The target is a peptidylprolyl isomerase.

Target sequence: MGVTKETITPGNGTNYPKPGDTVTMHYTGTLENGKKFDSSRDRNEYFVTKIGVGKVIKGWDEGVPQMSLGERAKLTITPDYGYGAAGVGNGLIPGNATLIFDVELIKIN

Starting nanobody, numbered sequentially along the chain: QVQLQESGGGLVQPGGSLRLSCAASGTSISSYGFGWYRQAPGKERELVASINILDWIYYAESVEGRFTISRDNVKNTLYLQMNSLKPEDTAMYYCRDFLYLSWGQGTQVTVSS

Modelled complex:
Amino acid sequence: MGVTKETITPGNGTNYPKPGDTVTMHYTGTLENGKKFDSSRDRNEYFVTKIGVGKVIKGWDEGVPQMSLGERAKLTITPDYGYGAAGVGNGLIPGNATLIFDVELIKIN
Amino acid sequence: QVQLQESGGGLVQPGGSLRLSCAASGTSISSYGFGWYRQAPGKERELVASINILDWIYYAESVEGRFTISRDNVKNTLYLQMNSLKPEDTAMYYCRDFLYLSWGQGTQVTVSS
């Protein structure tokens, strides 16, 4: 499985995003070695995107719909569900990197 | 540290276009995320458009379809192309880097007939 979700704080267990929904999130992304590459929490502002429609990586599009409203979780994303052999950010995320996201689902729609 | 300098603002009639620039120094613009924000008188500063290190692009609902964020890695400059401008787009516009969390000085956009 290209994405694994480990719940940190349970959500409400009833409201899950569907493909095409707009989600409001916090995230902190790190490499396996613990190096942070990005965080909405550092900016003290939420990240908003449509989910399930290819606006973000596949690991998010498949992992975030498994979260219920209010949940905080760790998503572990294999390279093929991330940026593959190419990486991104001029090598800040290297090729074949596993990505770890500490995510929080704040709002659906 | 990164230094950010916005330019390209001005007075424009409704329906007009402007292209804002944010020249960055002290780092490569392609290595970080950036956002365009705006603040109208009496209102809080709001995120208008962003592109993060993951190349995920966000637009506020109020500008989607009219504004386009982009980078020019050769000139080390972030752009905001603003089309179909409306009076409610009147604001001071700022760019912000997402690594050092620096702000530029701002450039004024005024849309009025």

All structures here are computed, and every effect on binding is a prediction drawn from them, not a measurement.

## Design 1: L54N+F98Y+L101I

The nanobody's Leu54, in CDR2, lies against the target's Phe37, Tyr83 and Phe101, with a backbone hydrogen bond to Tyr83. In CDR3, Phe98 and Leu101 rest on the target's Arg43.

Predicted affinity falls sharply, and the complex cannot be modelled reliably. Polar asparagine among aromatic rings is a plausible cause, though the substitutions are not tested separately. The starting design remains the current lead.

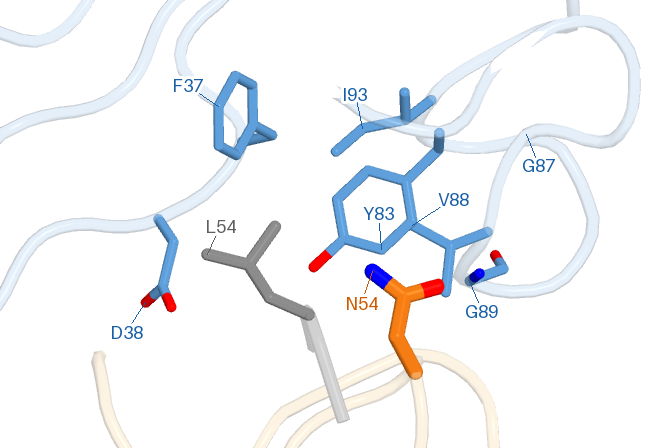
L54N overlaid on the earlier pose near target Phe37, Tyr83 and Ile93, with the old side chain gray, the new one orange and target residues blue. These views use one predicted model apiece and draw its polar contacts as dashes; the text follows the consensus of the predictions, so the two can differ.

## Design 2: N52Y+Y58N+L101M

In CDR2, Asn52 hydrogen-bonds to the target's Tyr27 and Tyr58 covers the target's Val48. The binder's Leu101 meets target Arg43.

The modelled interface deteriorates badly, leaving no dependable pose. Tyrosine may be too bulky for position 52, while asparagine at 58 offers valine little nonpolar surface. None of the substitutions is kept.

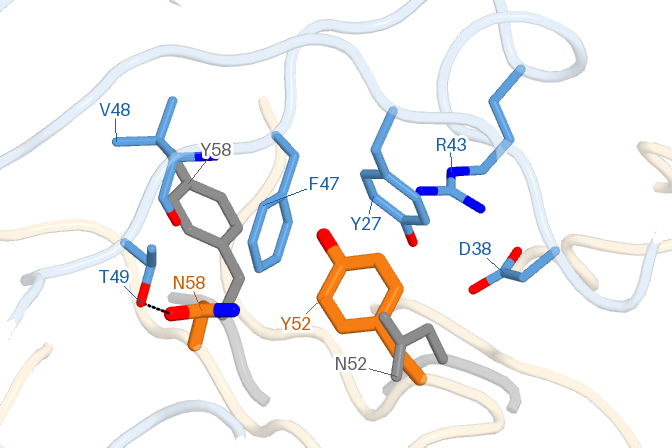
N52Y and Y58N with target Tyr27, Phe47 and Val48.

## Design 3: S31G+L54M

Ser31, in CDR1, only grazes the target's Gly89, Asn90 and Leu92. Leu54 sits among target Phe37, Tyr83 and Phe101.

This design is predicted to bind more tightly and becomes the current lead. Gly31 stays peripheral, while Met54 retains leucine's contacts, including the backbone hydrogen bond, and also reaches the target's Tyr27, Asp38 and Ile93. The longer, flexible side chain probably fills the aromatic pocket better, although a contribution from glycine cannot be excluded.

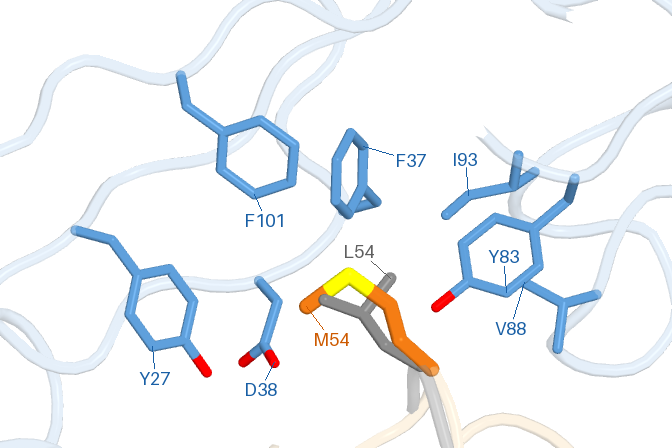
L54M among target Tyr27, Phe37, Asp38, Tyr83, Ile93 and Phe101.

## Design 4: M54Q+F98M

The binder's Met54 occupies the pocket around target Phe37, Tyr83 and Phe101, and its Phe98 leans on target Arg43.

The pair is predicted to destabilize the complex severely, and no trustworthy arrangement emerges. Glutamine is about as long as methionine but ends in an amide, which is costly to bury without hydrogen-bond partners. Losing the ring at 98 may also matter. The current lead is unchanged.

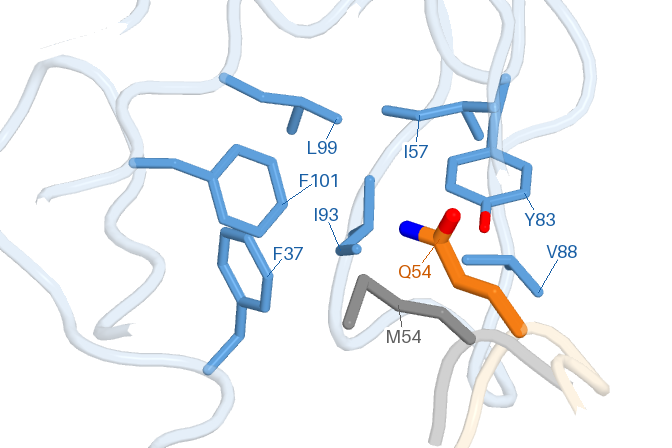
M54Q superposed on the earlier pose, with target Phe37, Tyr83 and Phe101.

## Design 5: I53R+W56R

In CDR2, Ile53 contacts the target's Phe37, Asp38, Leu92 and Ile93. Trp56 nestles against target Phe47, Val56, Ile57, Trp60 and Phe101 and hydrogen-bonds to Tyr83.

Predicted affinity falls steeply, with the binder's placement left uncertain. Both substitutions put a positive charge into largely hydrophobic surroundings, where shedding water is probably expensive. Neither is carried forward.

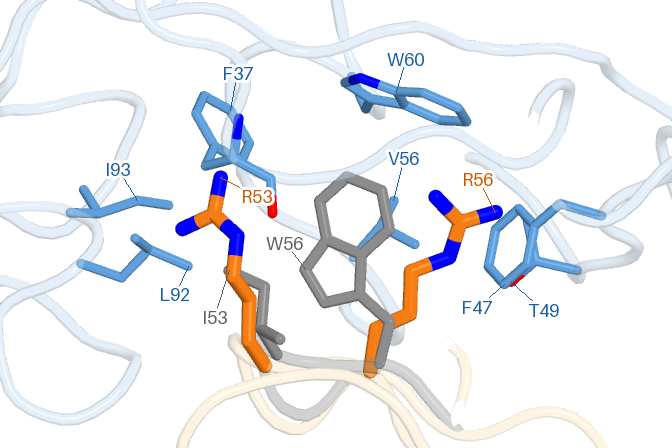
W56R and I53R laid onto the earlier pose, near target Phe37, Phe47, Trp60 and Leu92.

## Design 6: S30G+G31N+I53L

In CDR1, Ser30 rests against the target's Asn90, and Gly31 brushes target Gly89 and Leu92. Ile53 lies on target Phe37, Asp38, Leu92 and Ile93.

The design is predicted to bind much more weakly and is set aside. Leu53 keeps isoleucine's partners and Asn31 gains a hydrogen bond to Asn90, but Gly30 makes only faint contact. Elsewhere, a salt bridge between the binder's Glu64 and the target's Lys55 disappears. These shifts do not clearly explain so large a drop, but they show that a new hydrogen bond need not improve the prediction.

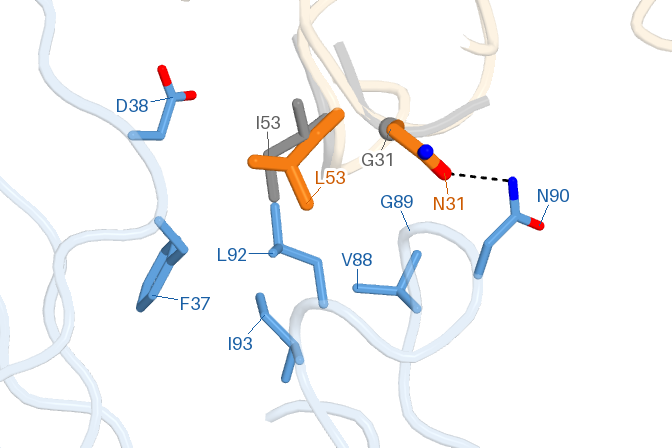
I53L and G31N with target Phe37, Asn90, Leu92 and Ile93.

## Design 7: N52H+R96K

The binder's Asn52 is hydrogen-bonded to target Tyr27, and Arg96, in CDR3, forms a salt bridge with target Glu45.

These substitutions are expected to reduce affinity greatly, and the model settles on no reliable pose. Histidine can still hydrogen-bond and lysine keeps the charge, so shape and reach may matter as much as chemical class. The current lead stands.

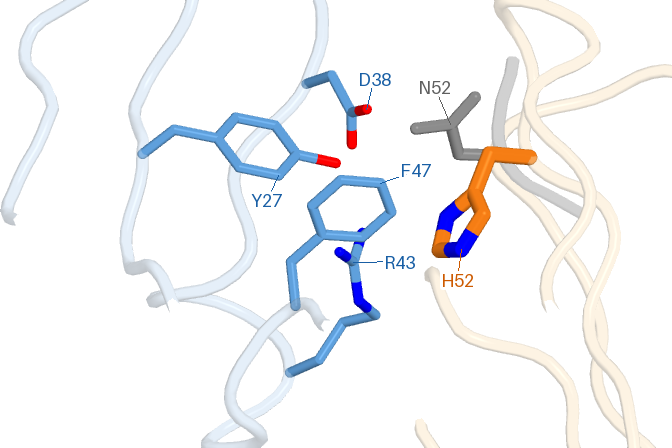
N52H beside target Tyr27, Asp38, Arg43 and Phe47.

## Design 8: N52S+I53R+D55A

All of these lie in CDR2. Asn52 bonds to the target's Tyr27, Ile53 meets the patch around target Phe37 and Leu92, and Asp55 just skims target Val88.

The modelled interface deteriorates markedly and its geometry is unresolved, so the design is dropped. Serine may be too short to reach Tyr27, and arginine again brings charge to a mostly nonpolar patch. The effect of Ala55 cannot be separated out.

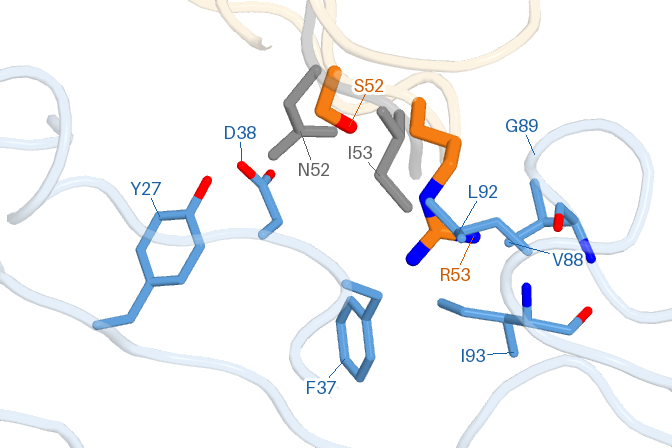
I53R and N52S placed on the earlier pose, with target Tyr27, Phe37, Asp38 and Leu92.

## Design 9: N52E

This substitution alone replaces the binder's Asn52, the hydrogen-bond partner of target Tyr27.

Predicted affinity falls a long way, with no credible complex, and Asn52 stays. Here the loss belongs to position 52 itself. Glutamate is longer, lacks the amide's hydrogen-bond donor and would bring negative charge near the target's Asp38, any of which could upset the fit.

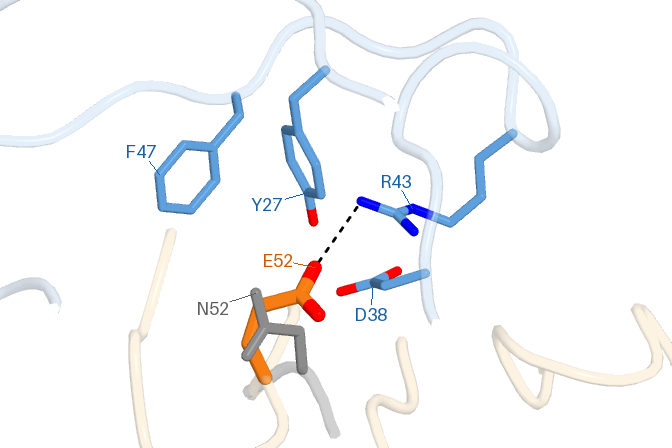
N52E near target Tyr27, Asp38, Arg43 and Phe47.

## Design 10: R96H+L101G

The binder's Arg96 pairs with target Glu45, while its Leu101 has only slight contact with target Asp42 and Arg43 in the current lead.

Far weaker binding is predicted, without a well-defined pose. Histidine is shorter than arginine and mostly neutral, so it is unlikely to sustain the salt bridge, and glycine may loosen CDR3. Both substitutions are discarded.

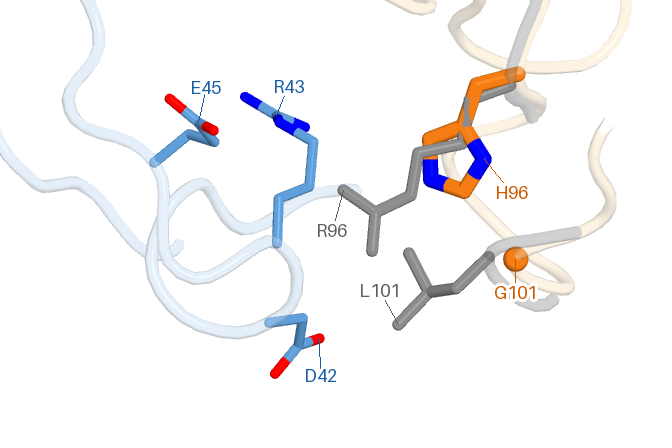
R96H and L101G with target Asp42, Arg43 and Glu45.

## Design 11: M54L+F98Y+L101R

Met54, in the target's aromatic pocket, reverts to leucine. The binder's Phe98 lies on target Arg43, and its Leu101 grazes target Asp42 and Arg43.

The combination is predicted to destabilize the complex strongly and is not retained. No convincing pose is found. Since the starting design accommodates Leu54, the reversion alone seems an unlikely explanation. Repulsion between the new Arg101 and the target's Arg43 is one possibility.

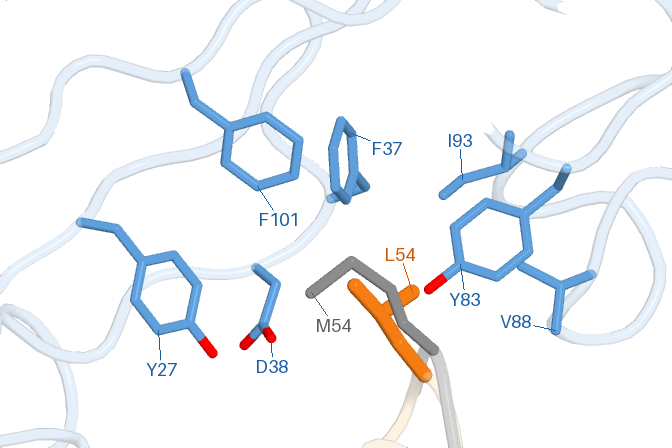
M54L among target Tyr27, Phe37, Tyr83 and Phe101.

## Design 12: N52R+R96A

These substitutions replace the binder's Asn52, which hydrogen-bonds to target Tyr27, and Arg96, which pairs with target Glu45.

A large reduction in affinity is expected, and how the chains would meet is unclear. Alanine cannot form the salt bridge, and arginine is probably a poor fit for asparagine's place. The current lead holds.

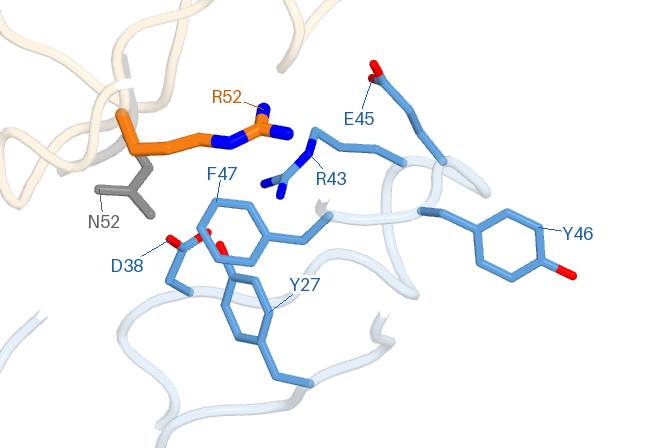
N52R with target Tyr27, Asp38, Arg43 and Glu45.

## Design 13: I53M

The binder's Ile53 sits against the target's Phe37, Asp38, Leu92 and Ile93.

Predicted affinity rises, making this the current lead. Met53 touches the same residues, and the binder's Tyr32, in CDR1, now rests against target Leu92. An unbranched, flexible side chain may follow this surface more closely and let the neighboring loop settle.

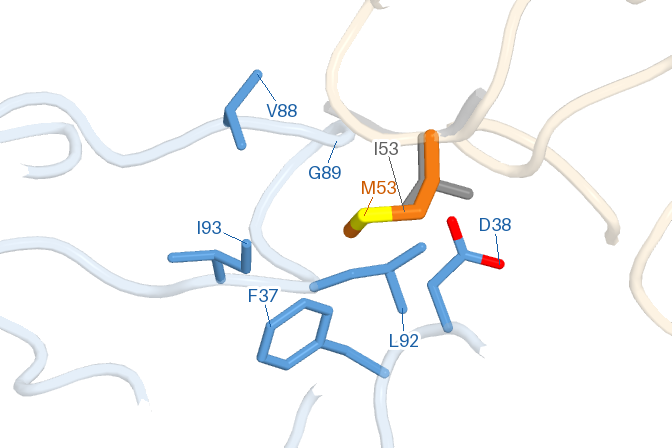
I53M with target Phe37, Asp38, Leu92 and Ile93.

## Design 14: S30G+N52K

In the current lead, Ser30 hydrogen-bonds to the target's Asn90, and Asn52 to the target's Tyr27.

This design is predicted to bind far more weakly, and its orientation cannot be pinned down. Glycine removes the hydroxyl at 30, while lysine swaps a compact amide for a long, charged chain. Design 9 suggests that changing position 52 could suffice. Neither substitution is kept.

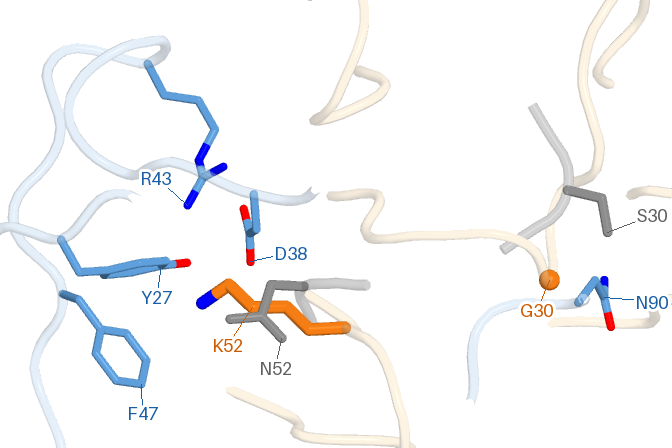
N52K and S30G with target Tyr27, Asp38 and Asn90.

## Design 15: G31T+D55E+F98Y

The binder's Gly31 lightly touches target Gly89, Asn90 and Leu92. Its Asp55 skims target Val88, and its Phe98 rests on target Arg43.

The modelled interface improves, and all three substitutions enter the current lead. Thr31 hydrogen-bonds to Asn90 and lies against Leu92, as suits a side chain with both a hydroxyl and a methyl group. The longer Glu55 makes fuller contact with Val88, and Tyr98 stays on Arg43, although Met54 loses touch with target Ile93. The gain cannot be assigned to one substitution, but F98Y is evidently tolerable here, which points toward its companions in designs 1 and 11.

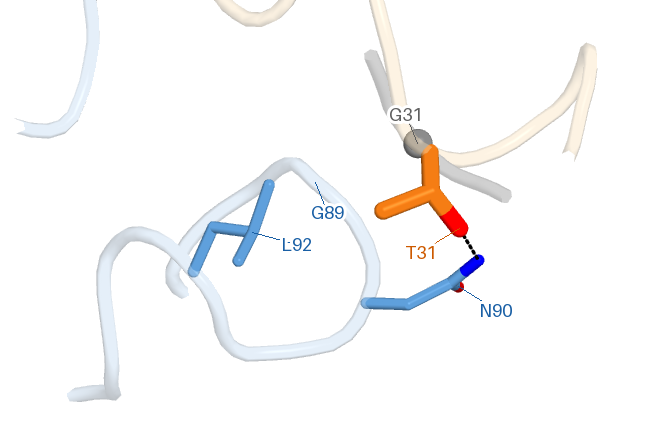
G31T beside target Gly89, Asn90 and Leu92.

## Design 16: M53W

The binder's Met53 covers the target's Phe37, Asp38, Leu92 and Ile93.

Predicted affinity falls heavily, and no reliable complex is obtained. Tryptophan is hydrophobic too, but its broad, rigid rings are probably too large for this space. Met53 is retained.

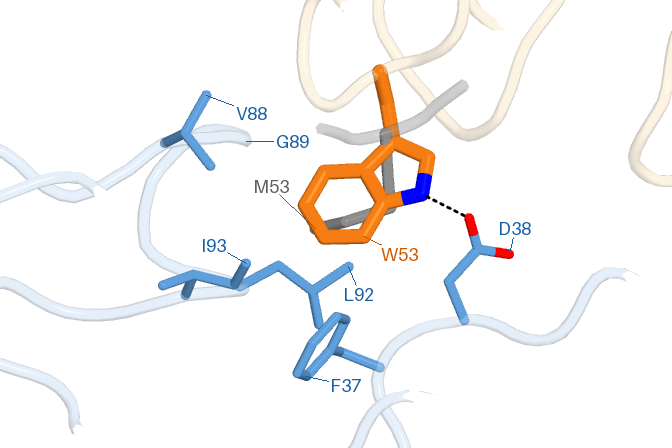
M53W near target Phe37, Asp38, Leu92 and Ile93.

## The resulting nanobody

Design 15 is the best overall, differing from the start by S31T+I53M+L54M+D55E+F98Y. Its interface is modelled with confidence, and it is predicted to bind much more tightly than the starting nanobody.

Final sequence: QVQLQESGGGLVQPGGSLRLSCAASGTSISTYGFGWYRQAPGKERELVASINMMEWIYYAESVEGRFTISRDNVKNTLYLQMNSLKPEDTAMYYCRDYLYLSWGQGTQVTVSS

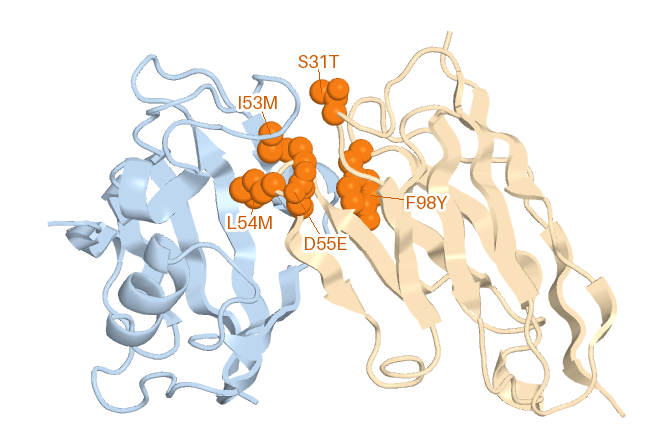
The whole final complex, with the target pale blue, the binder pale orange and side chains that differ from the start as orange spheres.

## What the target wants

The predictions favor a hydrophobic CDR2 core. Flexible methionine suits binder position 53, against target Phe37, Leu92 and Ile93, and position 54, among target Tyr27, Phe37, Tyr83 and Phe101. Trp56 supplies a large aromatic surface toward target Phe47 and Trp60 and a hydrogen bond to Tyr83, while Tyr58 covers target Val48.

Around that core, the favored polar contacts are binder Asn52 with target Tyr27, binder Arg96 and framework Tyr37 with target Glu45, and the small hydroxyl-bearing Ser30 and Thr31 with target Asn90. Binder Glu55 reaches target Val88, and an aromatic ring at 98, alongside Leu101, meets target Arg43.

The predictions argue most directly against glutamate at 52 and tryptophan at 53, each tested alone. Evidence from combined substitutions also discourages any other replacement tried for Asn52 or Arg96, arginine at 53 or 56, polar amides at 54 and glycine at 30.